# Computed single-residue edits of a nanobody against a VapC-family toxin

The target was the type II toxin-antitoxin system VapC family toxin from *Caldilinea* sp.

Target sequence: MIYLDTSALVAYYVPEPLSDIAQERLLAASAVMVSELAQIEFFSALALRQRLGHLSLSDAQRVATLFASHLAQGLYISLHLSSAVYQQAQMYIRRFDLAVKAPDALHLATAAFAQAPLVTADRQLARNAELLDIPCELLSP

Starting nanobody, numbered sequentially along the chain: EVQLVESGGGVVQPGGSLRLSCVASRIEYVLGNVAWYRQTPGNQRDWLATITLLDNTKYADSVKGRFTVSRDNAKNTVYLQMNSLRPEDTALYYCRDLHFGYWGQGTLVTVSS

Folding the sequences together gives this model.
Amino acid sequence: MIYLDTSALVAYYVPEPLSDIAQERLLAASAVMVSELAQIEFFSALALRQRLGHLSLSDAQRVATLFASHLAQGLYISLHLSSAVYQQAQMYIRRFDLAVKAPDALHLATAAFAQAPLVTADRQLARNAELLDIPCELLSP
Amino acid sequence: EVQLVESGGGVVQPGGSLRLSCVASRIEYVLGNVAWYRQTPGNQRDWLATITLLDNTKYADSVKGRFTVSRDNAKNTVYLQMNSLRPEDTALYYCRDLHFGYWGQGTLVTVSS
């Protein structure tokens, strides 16, 4: 089982240098978890890439439709963020010794509560996971 | 359960052409990134070509210039156009959806004089 943050989802669905590595990692997993946070952040990332001209409108729609169809077919385990997850994320931030933003803290707490390694393309998030003893795998070349 | 279905295989003379098709067994399953492979008896499956959802393509050196991968999203279908076929192209041809690793049973291509 693995938990994906938004950067791993983007690497998996939008062609980029990490796409082959992300594909191999997801195919090796017995189950893949995505939170409701990762889902909204993924669509937000597509919208941003479209506004910046990095994706056409039609390409952003094609990627969004593919991910939505995978969700609808039950191919991911969709995780709800509980109050306990929010509280734990707050405690990570309140250490004041980590460079962690609120969405990152929520990803870390969600992975910890799911008891699944966090898979991410974000080096800072991976470093924070290591410091918090949260199992993590960084997608890198 | 989703399976991929290849079609369009057959017997062709050297120098001939074939077009293979790849679809999903369930009409609601949208094909994502798709790769084509081939296998001869006693050997591993060899990667031939990949097409992404956004139409980026890559080819193995052995088929570059002769094979073309394409997609028709309205039909939810991926194609492999094979031109200038040689006897060494004789194999069982598979497509694979790369997001969840679904395979088909393959379609046989025989190139013989």

The structures and the binding effects reported here, plausible as they may be, were computed and not measured.

## 1. N56D

N56D, made on the starting design as the first reference, was predicted to be neutral. Binder residue 56 sits in CDR2, where Asn56 only grazed the target's Pro15, a loop residue. Asp56 kept that same slight contact. The two side chains are nearly equal in size, so the edit mainly added a negative charge. The likely reason for the flat result is that this charge met no partner on the target: no new polar contact appeared. The reference stayed as it was, with Asn56.

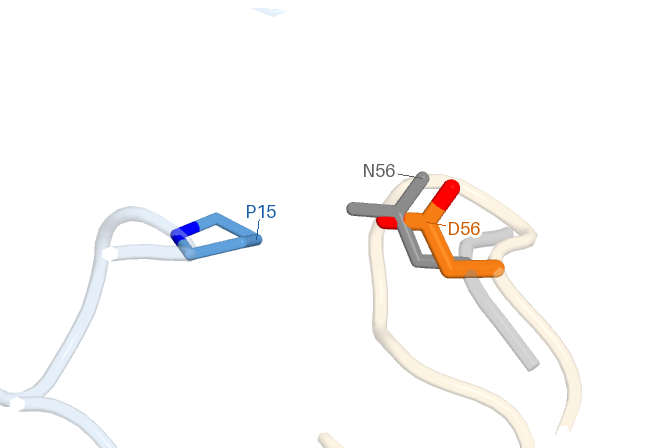
Close-up of N56D beside target Pro15, with the old side chain in gray, the new one in orange and the target in blue. Only one of the repeated predictions is pictured each time, with dashes for its possible hydrogen bonds; the text follows the consensus of the predictions, so the two can differ.

## 2. N56S

Predicted binding was about the same with N56S, again compared with the starting design. Ser56 is shorter than Asn56 and held no steady contact with the target, so even the light touch on target Pro15 was gone. That its loss cost nothing noticeable suggests that the touch contributed little in the first place. Together with the previous round, this pointed to a CDR2 position at the margin of the interface, tolerant of a charge and of a smaller side chain alike. Asn56 was kept.

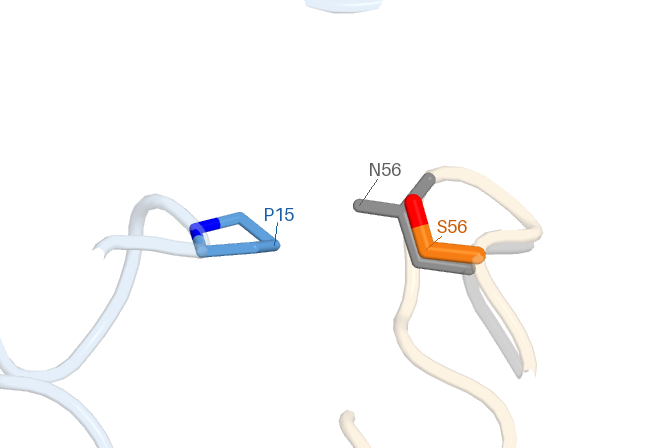
Close-up of N56S beside target Pro15.

## 3. V30I

V30I was predicted to improve binding, and it was carried forward into a new reference. Binder residue 30 lies in CDR1. Val30 had packed against the target's Leu66, a helix residue, and Ile30 packed against the same residue. Ile is also purely hydrophobic but slightly larger, so a plausible reason for the gain is that it offered more greasy surface to Leu66. The neighboring binder Tyr29 lost its packing on target Gln73 in the new model, a change that evidently did not cancel the benefit.

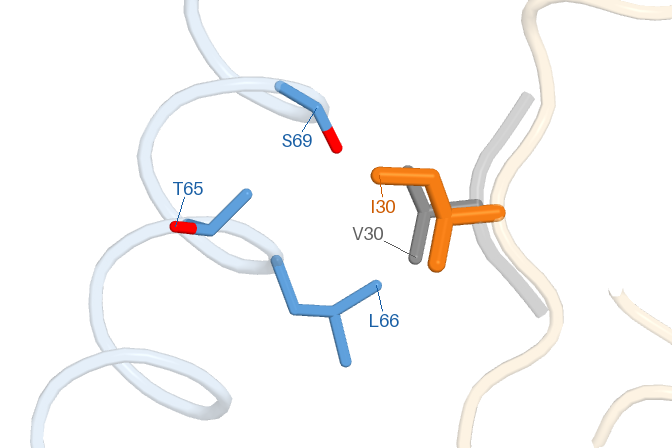
Close-up of V30I with target residues Thr65, Leu66 and Ser69.

## 4. F100L

With F100L, predicted binding was weaker than that of the reference, which now carried Ile30. Phe100, in CDR3, had packed on three target residues: His70 at the helix and Leu75 and Tyr76 in the loop beyond it. Leu100 kept only the contact with Leu75. Leu is hydrophobic too, but it is smaller and has no aromatic ring, and this probably explains why it covered less of a patch that includes two ring-bearing residues. The edit was dropped, and Phe100 remained.

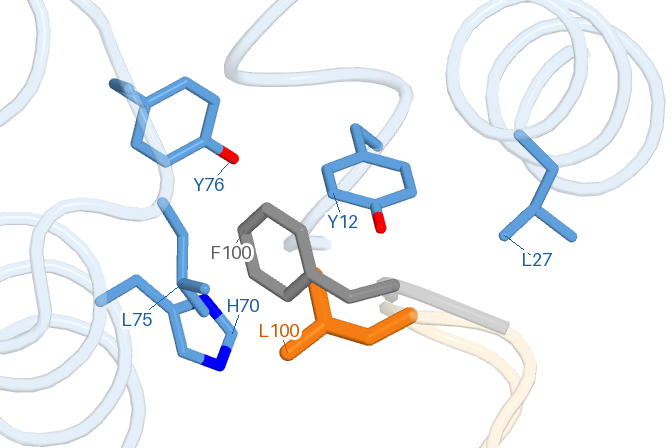
Close-up of F100L with target residues Tyr12, Leu27, His70, Leu75 and Tyr76.

## 5. L54R

L54R was predicted to impair binding severely. In the reference, Leu54 of CDR2 packed on target Pro15, Asp59 and Val63. The side chain of Arg54 instead formed a hydrogen bond to the backbone of target Val14 and lay against Glu16 and Asp59. The disturbance spread: binder Thr52 and Asn56 no longer packed on target Pro15, and the salt bridge between binder Lys58 and target Asp20 disappeared. The likeliest reading is that a long, charged side chain fitted poorly where a compact greasy one had been, although the lost salt bridge may have added to the damage. Leu54 was retained.

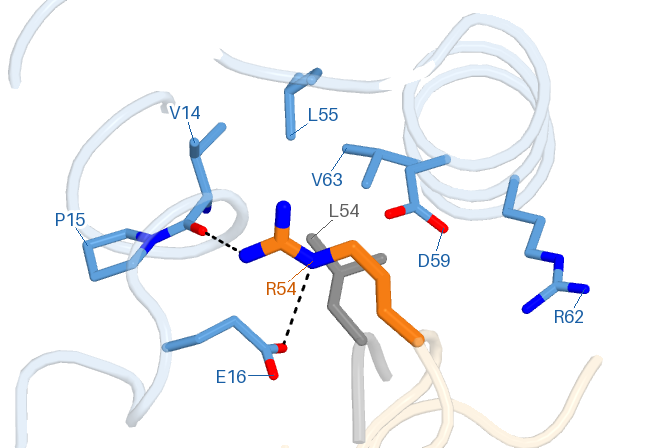
Close-up of L54R with target residues Val14, Pro15, Glu16, Leu55, Asp59, Arg62 and Val63.

## 6. T52N

T52N left predicted binding about level with the reference. Thr52, another CDR2 residue, had packed on target Pro15, while Asn52 did little more than brush it. Several nearby contacts also went missing in the model: binder Leu53 with target Arg62, Leu54 with target Val63, and Asn56 with target Pro15. These losses would suggest a penalty, yet none was predicted, and the contacts do not explain why. At the least, the packing at Pro15 did not look decisive. The reference kept Thr52.

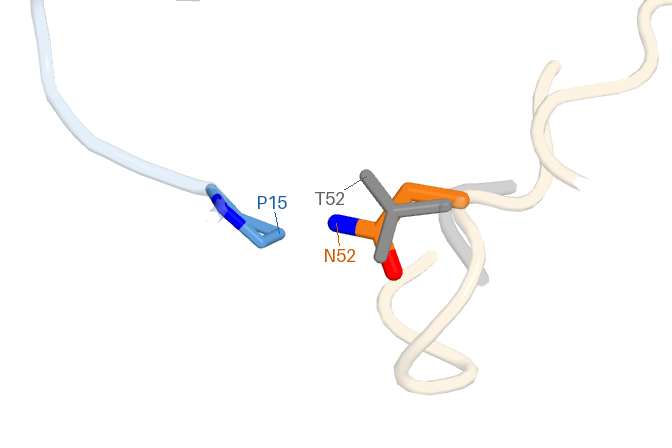
Close-up of T52N beside target Pro15.

## 7. L53I

Predicted binding became stronger with L53I, and the reference now carried Ile53 alongside Ile30. Leu53, in CDR2, had made a backbone hydrogen bond to target Arg62 and packed on Arg62, Val63 and Leu66. Ile53 preserved the hydrogen bond and the packing on Arg62 and Leu66, but not the contact with Val63. Leu and Ile have the same number of atoms and are both hydrophobic, so the edit altered shape and not polarity. The contact list, one entry shorter, does not account for the improvement.

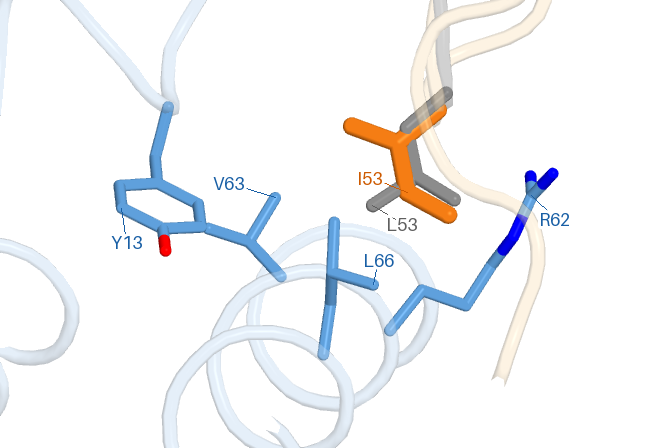
Close-up of L53I with target residues Tyr13, Arg62, Val63 and Leu66.

## 8. L54R, on the new reference

L54R, now repeated beside Ile53, was again predicted to be deleterious, by a plain margin this time and not a severe one. Arg54 packed on target Pro15, Leu55 and Asp59 and formed a salt bridge with Asp59, whereas Leu54 had packed on Pro15, Asp59 and Val63. Even a well-matched pair of opposite charges therefore did not repay the exchange. As before, the inference is that this spot suits a compact hydrophobic side chain better than a long charged one. Losing Val63 cannot be the whole story, since T52N also lost a contact there at no predicted cost. Leu54 stayed.

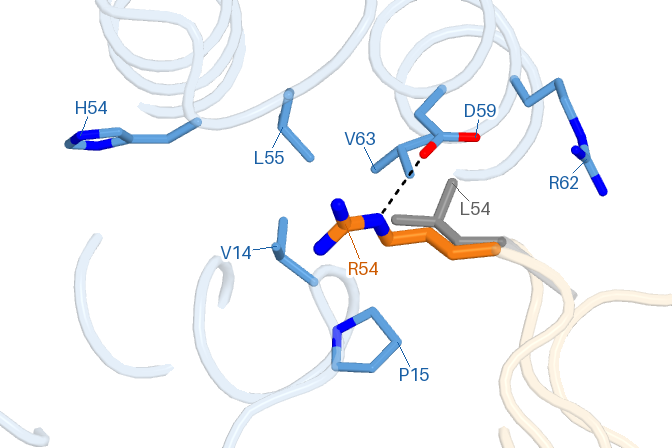
Close-up of L54R on the later reference, with target residues Val14, Pro15, His54, Leu55, Asp59, Arg62 and Val63.

## 9. D55T

D55T was predicted to impair binding. Asp55 of CDR2 had formed a salt bridge with target Arg62, a helix residue. Thr55 is uncharged and made no steady contact with the target. The backbone hydrogen bond from binder Ile53 to the same Arg62 was lost as well, as was the packing of binder Tyr29 on target Leu75. The simplest explanation is that a negative side chain was needed to pair with the positive Arg62, but the share owed to the missing hydrogen bond could not be separated. Asp55 was kept.

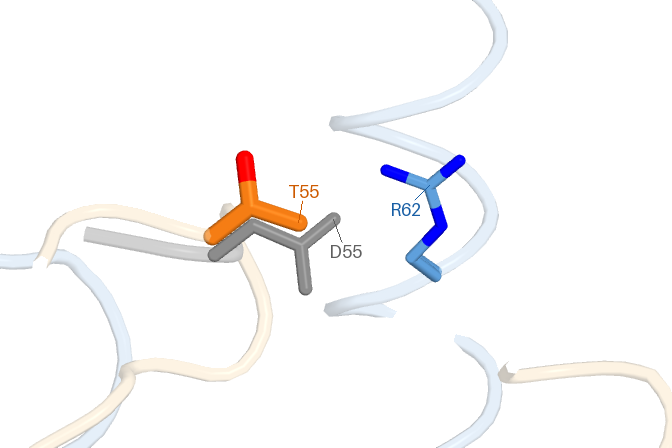
Close-up of D55T beside target Arg62.

## 10. F100E

F100E caused a large predicted loss of binding. Phe100 had packed on target His70, Leu75 and Tyr76; Glu100 retained only Leu75. Around it, binder Tyr29 moved its packing from target Leu75 to Gln73, while binder His99 gained Tyr76 but gave up Tyr13 and Leu66. F100L had also kept only Leu75, so the count of direct contacts does not set the two edits apart. Glu, however, placed a negative charge against a greasy residue, which probably made it a poor substitute for an aromatic ring. Phe100 remained in the reference.

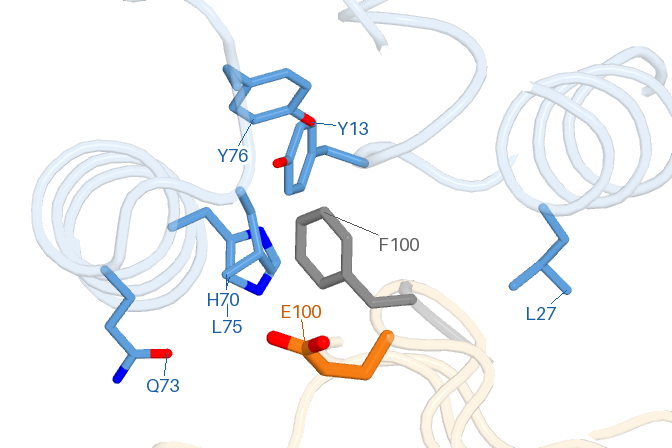
Close-up of F100E with target residues Tyr13, Leu27, His70, Gln73, Leu75 and Tyr76.

## 11. H99F

H99F was predicted to be beneficial, and Phe99 joined Ile30 and Ile53 in the reference. Residue 99 sits in CDR3, where His99 made a backbone hydrogen bond to target Tyr12 and packed on Tyr12, Tyr13, Leu66 and His70. Phe99 reproduced every one of these contacts. What changed was the character of the side chain: still aromatic, but larger and more hydrophobic. That probably suited a surface made up of aromatic rings and a leucine.

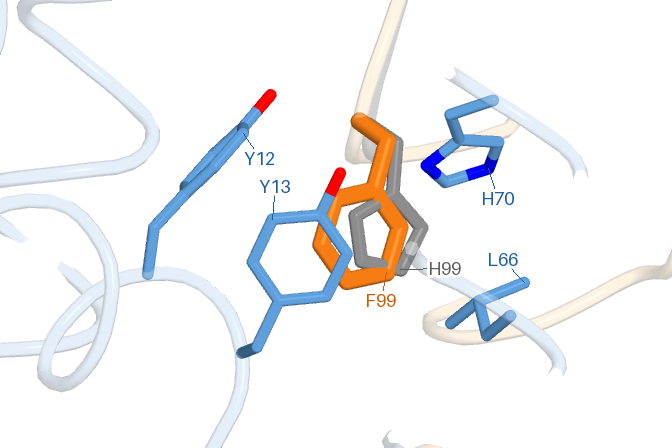
Close-up of H99F with target residues Tyr12, Tyr13, Leu66 and His70.

## 12. F99I

Predicted binding was weaker with F99I than with the Phe99 reference. Ile99 kept the backbone hydrogen bond to target Tyr12 and the packing on Tyr12, Tyr13 and His70, but lost Leu66. Elsewhere the model gained contacts: the side chain of binder Asn33 bonded to the backbone of target Tyr12, and binder Ile53 packed on target Arg62. These did not make up the difference. Ile is hydrophobic but smaller than Phe and not aromatic, so the ring itself probably mattered among the target's own rings. Phe99 was retained.

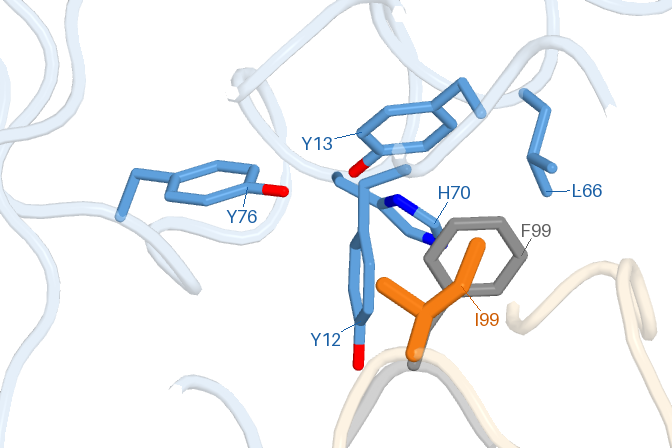
Close-up of F99I with target residues Tyr12, Tyr13, Leu66, His70 and Tyr76.

## 13. L98F

L98F was predicted to be strongly deleterious. Leu98, also in CDR3, had packed on target Gln23, a helix residue. Phe98 packed on Leu27, further along that helix, and binder Arg96 came to rest on Leu27 too. A greasy contact with leucine might look like a fair trade, and the listed contacts do not show why it was so costly. One possible reason is size: the bulkier ring may not have fitted the space that Leu98 had occupied. The reference kept Leu98.

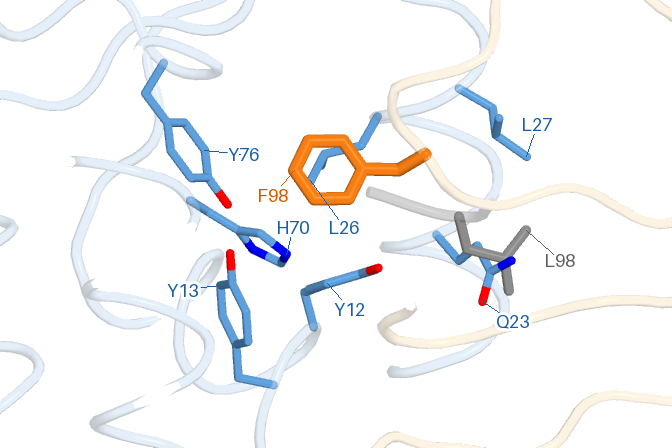
Close-up of L98F, the old binder laid onto the new pose, with target residues Tyr12, Tyr13, Gln23, Leu26, Leu27, His70 and Tyr76.

## 14. L98P

L98P was also predicted to weaken binding greatly. Pro98 touched more of the target than Leu98 had, packing on Tyr12, Gln23 and Leu27. Its neighbor suffered, however: binder Phe99 lost its backbone hydrogen bond to target Tyr12 and its packing on Leu66, turning to Leu26 and Leu75 instead. In CDR2, the contact with target Pro15 passed from binder Thr52 to Asn56. Proline restricts the backbone, so it probably disturbed the CDR3 loop that held Phe99 in place. Leu98 was kept once more.

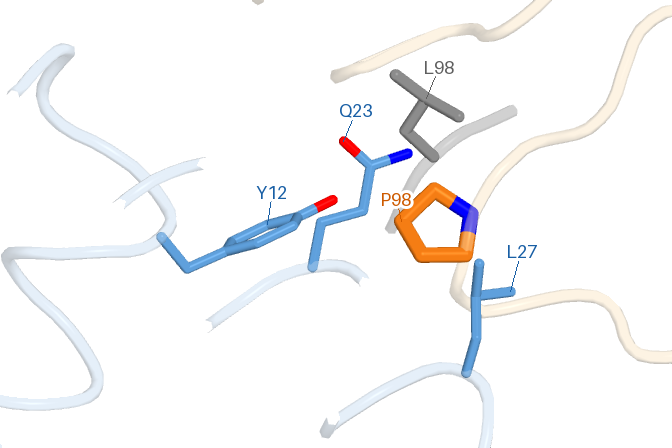
Close-up of L98P with target residues Tyr12, Gln23 and Leu27.

## 15. Y29D

Y29D was predicted to be neutral. Tyr29 of CDR1 had packed on target Leu75, whereas the side chain of Asp29 formed a hydrogen bond to target Gln73. In exchange, binder Glu28 lost its backbone hydrogen bond to that same Gln73, and binder Phe100 lost its contact with Tyr76. Binder Ile30, Asn56 and Phe99 gained packing on target Thr65, Pro15 and Leu75 respectively. The likely reason for the even result is that polar and greasy contacts were traded in roughly equal measure. Tyr29 stayed in the reference.

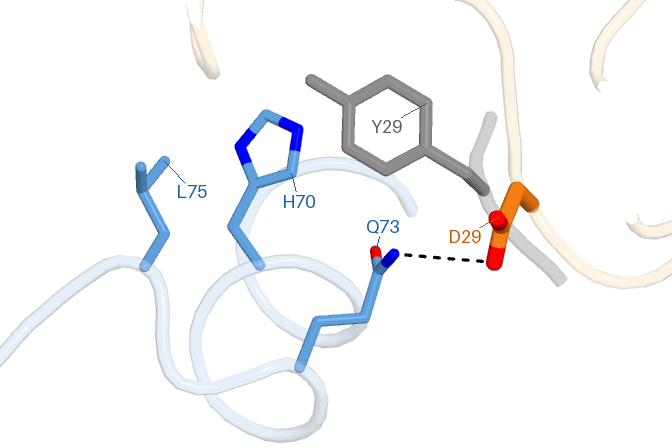
Close-up of Y29D with target residues His70, Gln73 and Leu75.

## Final design

The best design carried V30I, L53I and H99F, and its predicted binding was far stronger than that of the starting nanobody. Its interface was modelled with confidence.

Final nanobody sequence: EVQLVESGGGVVQPGGSLRLSCVASRIEYILGNVAWYRQTPGNQRDWLATITILDNTKYADSVKGRFTVSRDNAKNTVYLQMNSLRPEDTALYYCRDLFFGYWGQGTLVTVSS

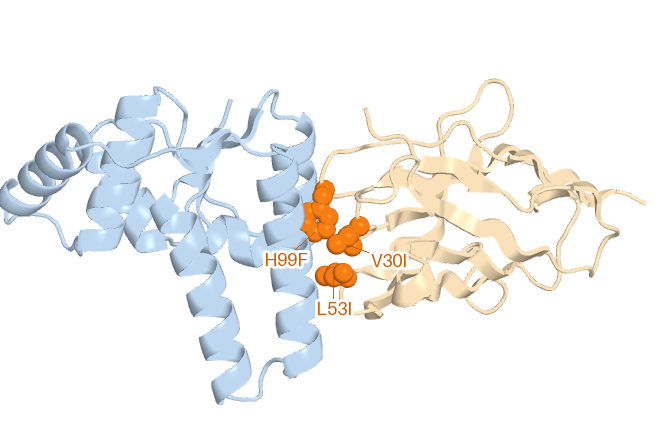
The whole final complex, with the target in pale blue, the binder in pale orange and the side chains that differ from the start as orange spheres.

## What this target wants from a binder

The predictions favored a hydrophobic core flanked by a few matched charges. In CDR3, position 99 called for a large aromatic side chain facing target Tyr12, Tyr13, Leu66 and His70: Phe was preferred to both His and Ile. Position 100 also wanted Phe, against His70, Leu75 and Tyr76; Leu was worse and Glu far worse. Position 98 favored Leu, and both a bulkier ring and a proline were costly there.

In CDR1 and CDR2, Ile was favored over Val at position 30 and over Leu at position 53, close to target Leu66, though the contacts did not explain the second preference. Position 54 favored Leu over Arg on two references, even when Arg gained a salt bridge. Position 55 favored Asp opposite target Arg62, with some doubt, because a neighboring hydrogen bond was lost along with the charge. The salt bridge from binder Lys58 to target Asp20 was present in the final model, but no edit tested it directly.

Positions 29, 52 and 56 tolerated the edits tried, which makes them reasonable places to adjust other properties. The predictions advised against charge at positions 54 and 100, against losing the ring at 99 or 100, and against reshaping CDR3 at Leu98.